Student: A phenylalanine sits in a loop among the helices of this site, on an Enterococcus Initiator Rep protein domain-containing protein. The binder is a nanobody, and numbering runs sequentially along each chain, with no antibody scheme.

The target is: MTHSQSKQFGTNQILLKQEGKELLNELNLRISDSTGIHKKSYEKIYLEVRLMTDTIENSNQKKGRISYHIFIVDQWDFSDELGIRLLNFKEQYLNLKK

The starting nanobody is: QVQLVESGGALVQPGGSLRLSCAASGFTYSVYLTRWYRQAPGKEREWVAGILNVEDSTKYEDSVKGRFTISRDDARNTVYLQMNSLKPEDTAVYYCAKLTVMLGGTVRHYWGQGTQVTVSS

This is the structural model for those sequences.
């Protein structure tokens, strides 16, 4: 791995952490604006995103069980961009833990 | 540079079939949503079908369910729309669009130039 590639790797962790925080903010807004099963779904997603966000810097291990992609595939309108952001966040987090 | 090129549009008789292609180049992102839209003369552009490149998730607008099938070939960076049992009402310019997410969360939209499908006797 070259020096430029190592810098890109560290930059990717910083950017992913920032996205995690933005996703948590957006999820909080959705939780406050929703009720019932939708609220519970957002709350579950929030907890999983928080776990991933808090553990981005922990090298060498996968942390937690991430399952919210099931709700996104089943429930999310493809026009609601939060869904694709959440899918991407999960994929990028898992790529970091390889 | 990201490019999307649609192809496969043609004149076809009612009941016929066509396969549209949306070939992409320059994409480096791992998660993206590809959607097909169509626009008939004098009408608003409408969504037709979508496919995620993860979880094998596909969705269709009600009027095309059972007749159209969206699929992908990752080796060729191409998404297809197989259109069967075509009707005059399917006549339109068909556009592909891709949505992808930058690592920092910014969503990017890309559009092709469109391909004409005409269903007529």
């Amino acid at each position: 791995m070259t020096h430029s590639q190592s810098k890109q790797f560290g930059t990717n962790q910083i950017l992913l952490k920032q996205e995690g925080k933005e996703l948590l903010n957006e999820l909080n807004l959705r939780i406050s604006d929703s009720t019932g099963i939708h609220k519970k779904s957002y709350e579950k997603i929030y907890l999983e995103v928080r776990l991933m966000t808090d553990t981005i810097e922990n090298s060498n291990q996968k942390k937690g069980r991430i399952s919210y992609h099931i709700f996104i595939v089943d429930q999310w309108d493809f026009s609601d961009e939060l869904g694709i952001r959440l899918l991407n966040f999960k994929e990028q987090y898992l790529n970091l833990k390889k | 540079q990201v490019q999307l090129v649609e192809s496969g549009g043609a004149l076809v008789q009612p009941g016929g079939s066509l396969r549209l292609s949306c070939a992409a180049s320059g994409f480096t992102y791992s998660v993206y949503l590809t959607r097909w839209y169509r626009q008939a003369p004098g009408k608003e552009r409408e969504w037709v079908a979508g496919i995620l490149n993860v979880e094998d998730s596909t969705k269709y607008e009600d009027s095309v369910k059972g007749r159209f099938t969206i699929s992908r070939d990752d080796a060729r960076n191409t998404v297809y729309l197989q259109m069967n049992s075509l009707k005059p009402e399917d006549t339109a310019v068909y556009y592909c669009a891709k949505l992808t997410v930058m690592l920092g969360g910014t969503v990017r939209h890309y559009w092709g130039q469109g391909t004409q499908v005409t269903v007529s006797s």

How do we judge mutations around that phenylalanine, the target's F78, and its neighboring helices?

Tutor: All structures and binding outcomes here are computed, not measured. Each design is made from the best one so far, the current lead, and compared with it. Mutations are always in the nanobody.

Student: Take S30→R in CDR1, where serine hydrogen-bonds to target Q92. Is this predicted to be a stronger binder than the start, or a weaker one?

Tutor: A stronger one, and it becomes the current lead. R30 trades that bond for a salt bridge with target E91, while the nanobody's Y32 gains contact with target I84 and L87 and a hydrogen bond to N88. The charge pair and the tyrosine's contacts probably outweigh some packing lost by the nanobody's V31 and L52.

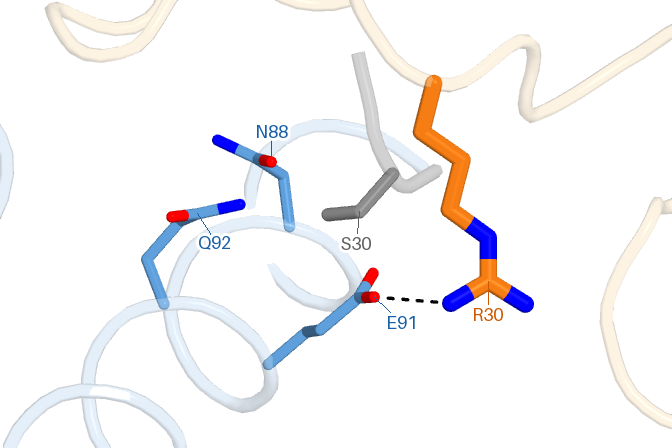
S30→R is shown with the old side chain gray, the new one orange, and target N88, E91 and Q92 blue. The close-ups each come from a single predicted structure, whose polar contacts are dashed; some don't hold up in repeat predictions, and the text doesn't count them.

Student: In CDR3, L103 rests against target N12, L15 and Q92, and the G105 backbone hydrogen-bonds to target R85. Does L103→F with G105→A gain or lose predicted affinity?

Tutor: It loses a great deal. The nanobody cannot be placed reliably, so there are no contacts to interpret. The ring may be too bulky, or the loop may need glycine's flexibility.

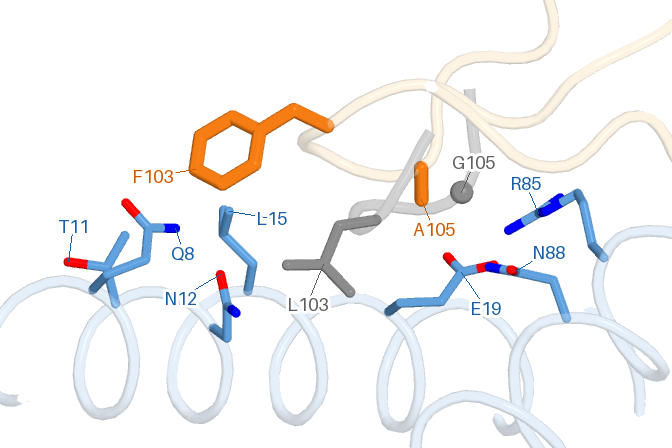
L103→F and G105→A are overlaid on the earlier design's pose, near target N12, L15 and R85.

Student: Another design combines L103→R with S57→A in CDR2, where serine touches target V73 and hydrogen-bonds to its backbone. Does that improve or worsen modelled binding?

Tutor: It worsens it. A57 still meets V73 but lacks the hydrogen bond. R103 bonds to target N12 and touches L15, but leaves Q92. Losing the hydroxyl or putting a charge beside a leucine could each be responsible.

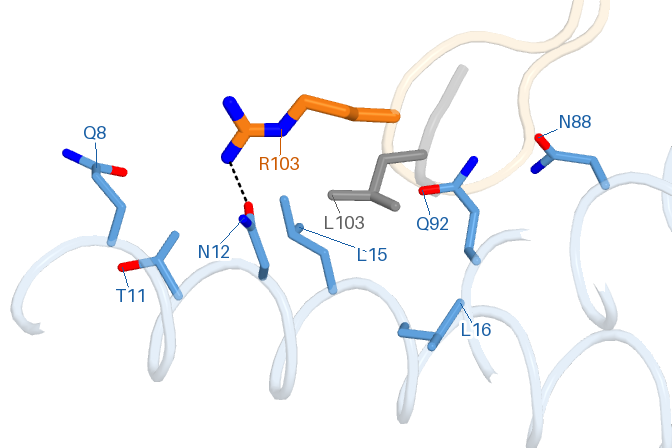
L103→R is shown among target N12, L15, L16 and Q92.

Student: V107 in CDR3 lies against target E81, I84 and R85. Should we expect a stronger or weaker binder from V107→L?

Tutor: A weaker one. Leucine keeps E81 and R85 but misses I84, and the nanobody's R30 loses its salt bridge. The longer side chain may shift how the nanobody sits on the helix.

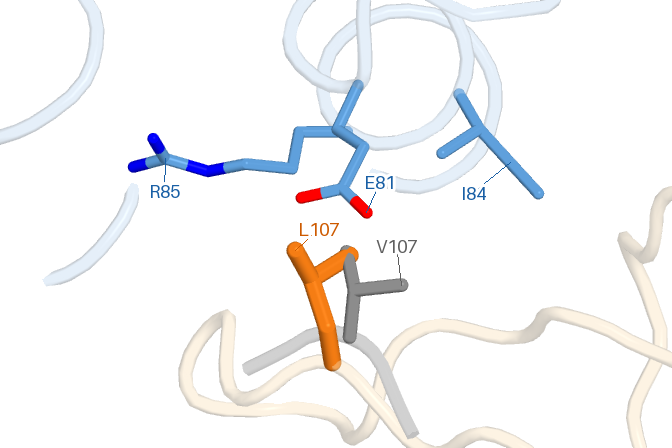
V107→L is shown beside target E81, I84 and R85.

Student: And shrinking the same valine, with V107→A: is computed affinity gained or lost?

Tutor: Lost. Alanine only grazes target E81, and the nanobody's Y32 loses its hold on target I84, L87 and N88. A lone methyl group seems too small to fill the space.

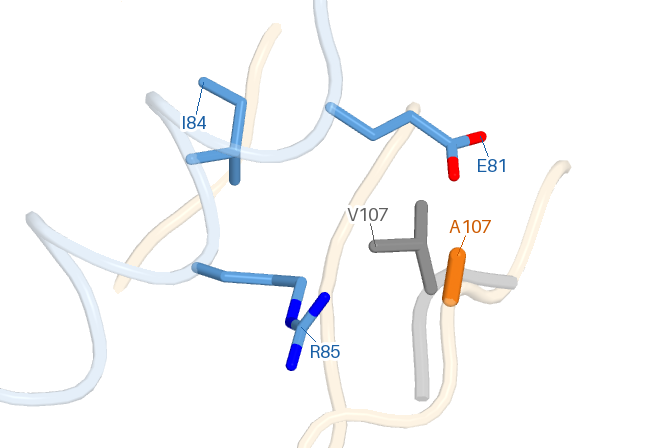
V107→A faces target E81, I84 and R85.

Student: S57→P replaces the serine that bonds to the backbone of target V73. Does it help or hurt predicted binding?

Tutor: It helps, and joins R30 in the current lead. Proline lies against target V73 and F78, while the nanobody's L52 and V54 both gain contact with target L87. Its rigid, nonpolar ring probably suits this hydrophobic patch well enough to repay the lost hydrogen bond.

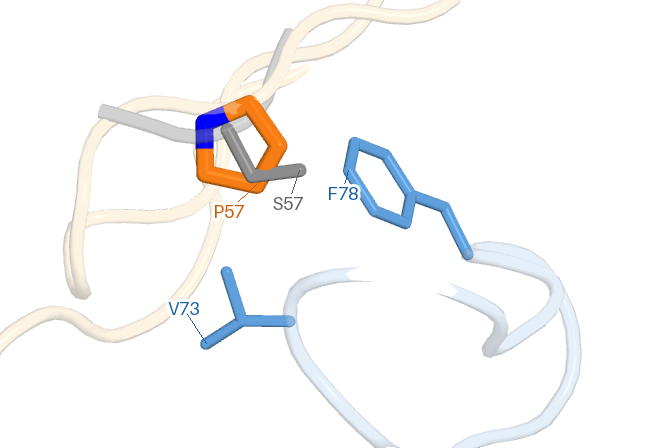
S57→P is shown next to target V73 and F78.

Student: V107→T puts a hydroxyl where valine meets target E81, I84 and R85. Is the modelled binder stronger or weaker than the current lead?

Tutor: Much weaker. Threonine touches and hydrogen-bonds to E81 but gives up I84 and R85. Since it has nearly valine's shape, nonpolar character appears to matter here as well as size.

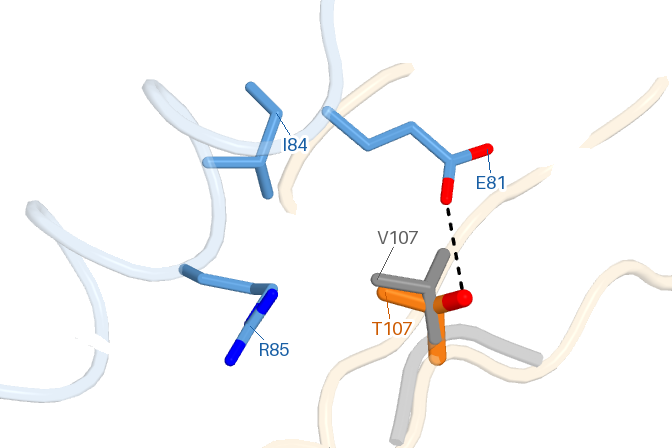
V107→T appears with target E81, I84 and R85.

Student: T34 in CDR1 makes no consistent contact with the target. Does T34→M gain or lose predicted affinity?

Tutor: It loses heavily. Methionine makes no consistent contact either, yet the nanobody's R30 parts from target E91, and its Y32 from target I84. The effect looks indirect, perhaps because the larger side chain displaces CDR1.

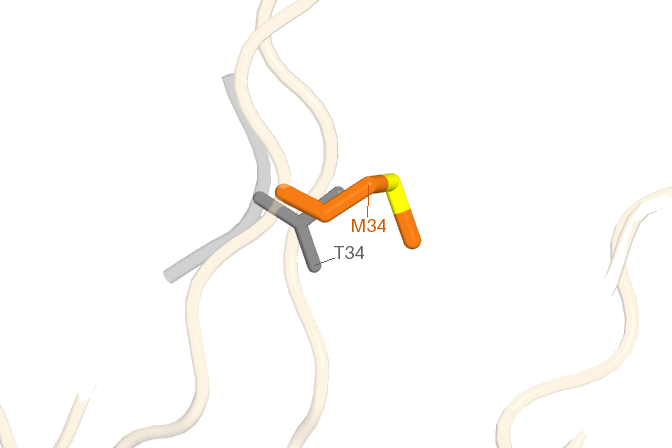
T34→M is shown with no target residue near enough to draw.

Student: L103→G removes the side chain that meets target N12, L15 and Q92. Does computed binding improve or worsen?

Tutor: It worsens. Glycine has no lasting contact, the nanobody's V101 loses target R85, and its M102 loses a backbone hydrogen bond to target N88. Leucine probably anchors this stretch of CDR3.

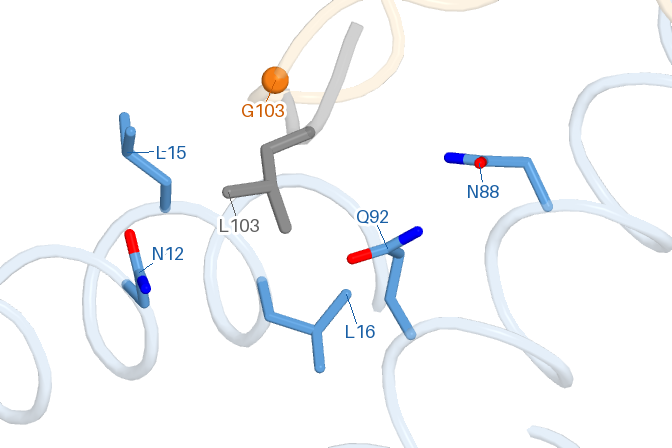
L103→G is shown near target N12, L15, N88 and Q92.

Student: Also in CDR3, L99 touches target E81 and I84, and V101 touches target I84, R85 and N88. Is L99→I with V101→T expected to bind more strongly or more weakly?

Tutor: Far more weakly. I99 only brushes I84, and T101 keeps just R85 and N88. The nanobody's Y32 also leaves I84. Uncovering that hydrophobic residue is a plausible cause, though neither mutation can be blamed alone.

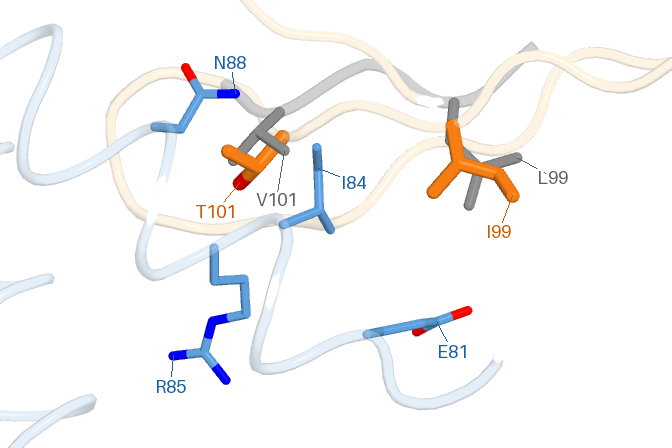
L99→I and V101→T appear with target E81, I84, R85 and N88.

Student: The nanobody's R35 hydrogen-bonds to the backbone of target F78. Does R35→I gain or lose modelled affinity?

Tutor: Neither; it is about the same, and the current lead stays. Isoleucine has no stable target contact, which suggests that the arginine's hydrogen bond adds little overall.

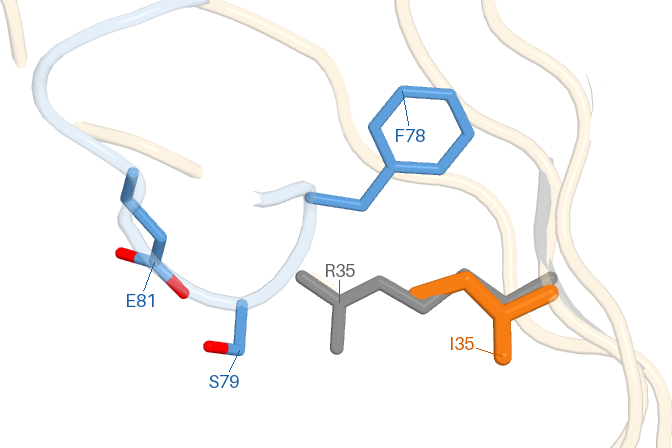
R35→I is shown near target F78, S79 and E81.

Student: V107→K brings a positive charge to valine's place against target E81, I84 and R85. Does predicted binding improve or worsen?

Tutor: It worsens sharply. Lysine forms a salt bridge with E81 but loses I84 and R85, and the nanobody's Y32 loses contacts too. Every replacement for V107 so far gives up I84, and a charge pair apparently cannot compensate.

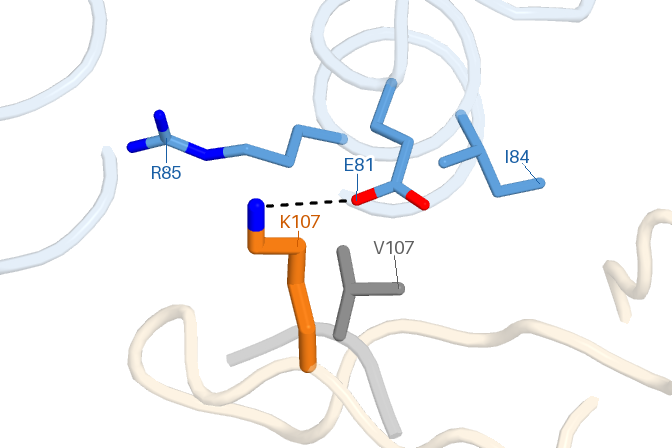
V107→K sits beside target E81, I84 and R85.

Student: R35 bonds to the target's F78 backbone, and L52 in CDR2 nestles among target V73, F78 and L87. Does R35→F with L52→Y make a stronger or weaker predicted binder?

Tutor: A far weaker one, with no trustworthy bound arrangement. Since position 35 tolerates isoleucine, crowding by Y52 is a reasonable guess, but the ring at 35 could also be responsible.

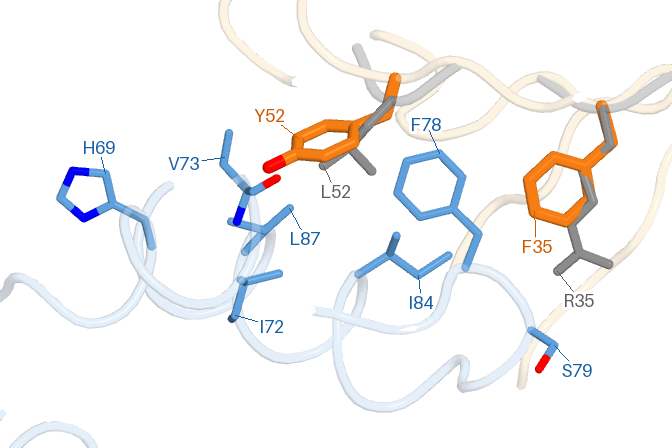
R35→F and L52→Y are overlaid on the earlier design's pose, near target V73, F78 and L87.

Student: V54 in CDR2 touches target V73 and L87. Does V54→L gain or lose computed affinity?

Tutor: It loses affinity. Leucine touches the same residues, so the contacts do not explain the result.

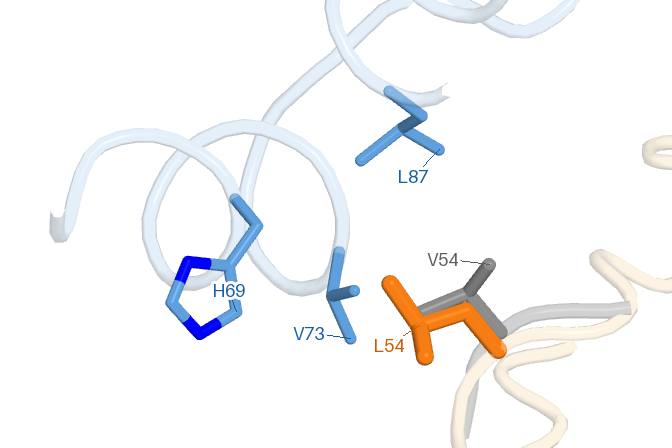
V54→L is shown with target H69, V73 and L87.

Student: H109 in CDR3 hydrogen-bonds to target E81. Is H109→Y better or worse for modelled binding?

Tutor: Much worse. Tyrosine still bonds to E81 and also leans on it, but the nanobody's L99 loses E81, and its L52 loses target V73 and L87. Accommodating the larger ring may disturb packing across the interface.

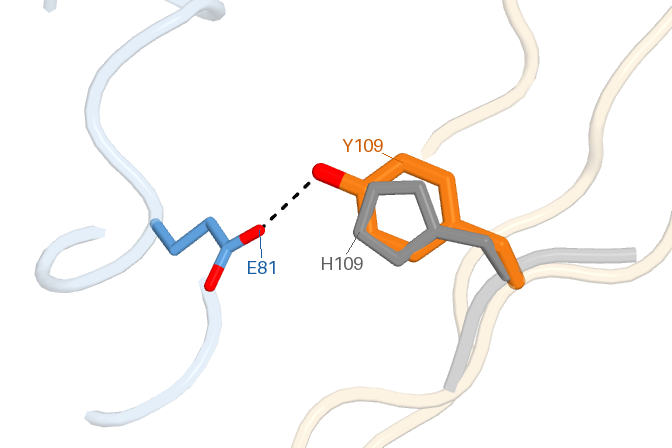
H109→Y is shown beside target E81.

Student: R30 pairs with target E91, while Y32 covers target I84, L87 and N88 and hydrogen-bonds to N88 and E91. Should R30→G with Y32→S give a stronger or weaker binder?

Tutor: A much weaker one is predicted. G30 only skims target N88 and Q92, and S32 has no dependable contact. The nanobody's V31 picks up target L87 and N88, but seemingly cannot replace both the charge and the ring.

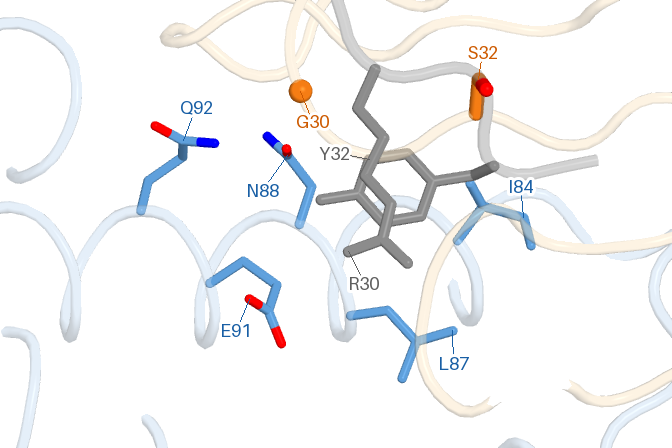
R30→G and Y32→S appear with target I84, L87, N88 and E91.

Student: What about R35→K with I51→L? The arginine bonds to the backbone of target F78, which I51 in CDR2 only grazes. Is predicted affinity gained or lost?

Tutor: Gained, and both mutations enter the current lead. K35 lightly touches target F78 and S79, and L51 still only grazes F78. These contacts do not account for the gain, and neither mutation is tested alone.

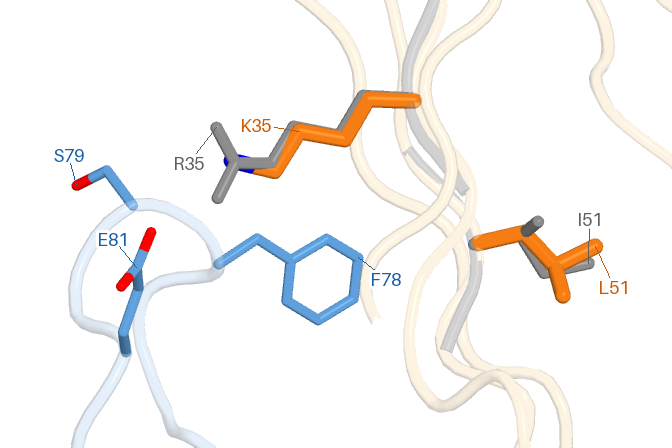
R35→K and I51→L are shown near target F78, S79 and E81.

Student: R30→G by itself replaces the arginine paired with target E91. Does it improve or worsen computed binding?

Tutor: It worsens it greatly. Glycine makes no regular contact, and the nanobody's Y32 loses target I84, L87 and N88, which its V31 touches instead. This suggests that R30 both supplies a salt bridge and helps seat the tyrosine.

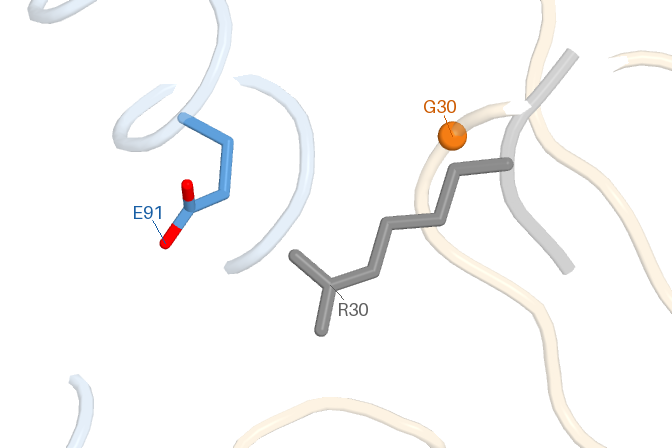
R30→G is shown opposite target E91.

Student: Which design is best overall?

Tutor: The one carrying S30→R, R35→K, I51→L and S57→P. It is predicted to bind far better than the start, and its interface is modelled with confidence.

Its sequence is: QVQLVESGGALVQPGGSLRLSCAASGFTYRVYLTKWYRQAPGKEREWVAGLLNVEDPTKYEDSVKGRFTISRDDARNTVYLQMNSLKPEDTAVYYCAKLTVMLGGTVRHYWGQGTQVTVSS

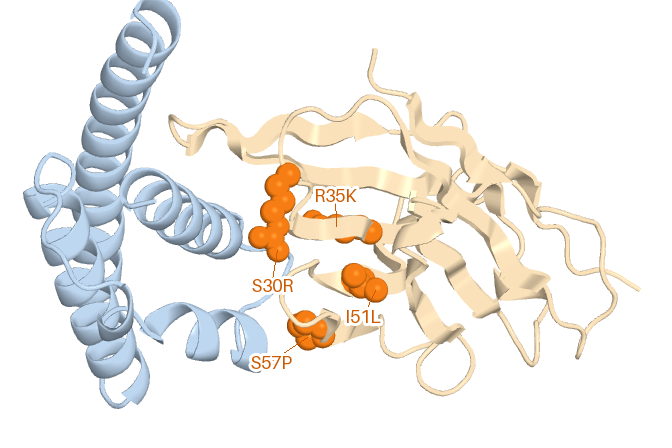
The final complex shows the target pale blue and the nanobody pale orange, with side chains that differ from the start as orange spheres.

Student: So what does this target want from a binder?

Tutor: The predictions favor closely fitted nonpolar side chains, supported by specific polar contacts. The target's V73, F78 and L87 form a hydrophobic patch, covered by the nanobody's L33, L52, V54 and P57. In CDR1, the favored pairing is arginine at 30 for target E91 and tyrosine at 32 for target I84, L87 and N88.

In CDR3, they favor aliphatic L99, V101 and V107 around target I84, leucine at 103 against target N12, L15 and L16, and histidine at 109 bonding to target E81. Lysine at 35 and leucine at 51 are favored together, for unclear reasons.

They argue against extra bulk at nanobody positions 34, 54 and 109, and against stripping the side chains from 30 or 103. At 107, valine is preferred to the larger, smaller, polar and charged alternatives tried, so avoid trading its fit against target I84 for a new bond to E81.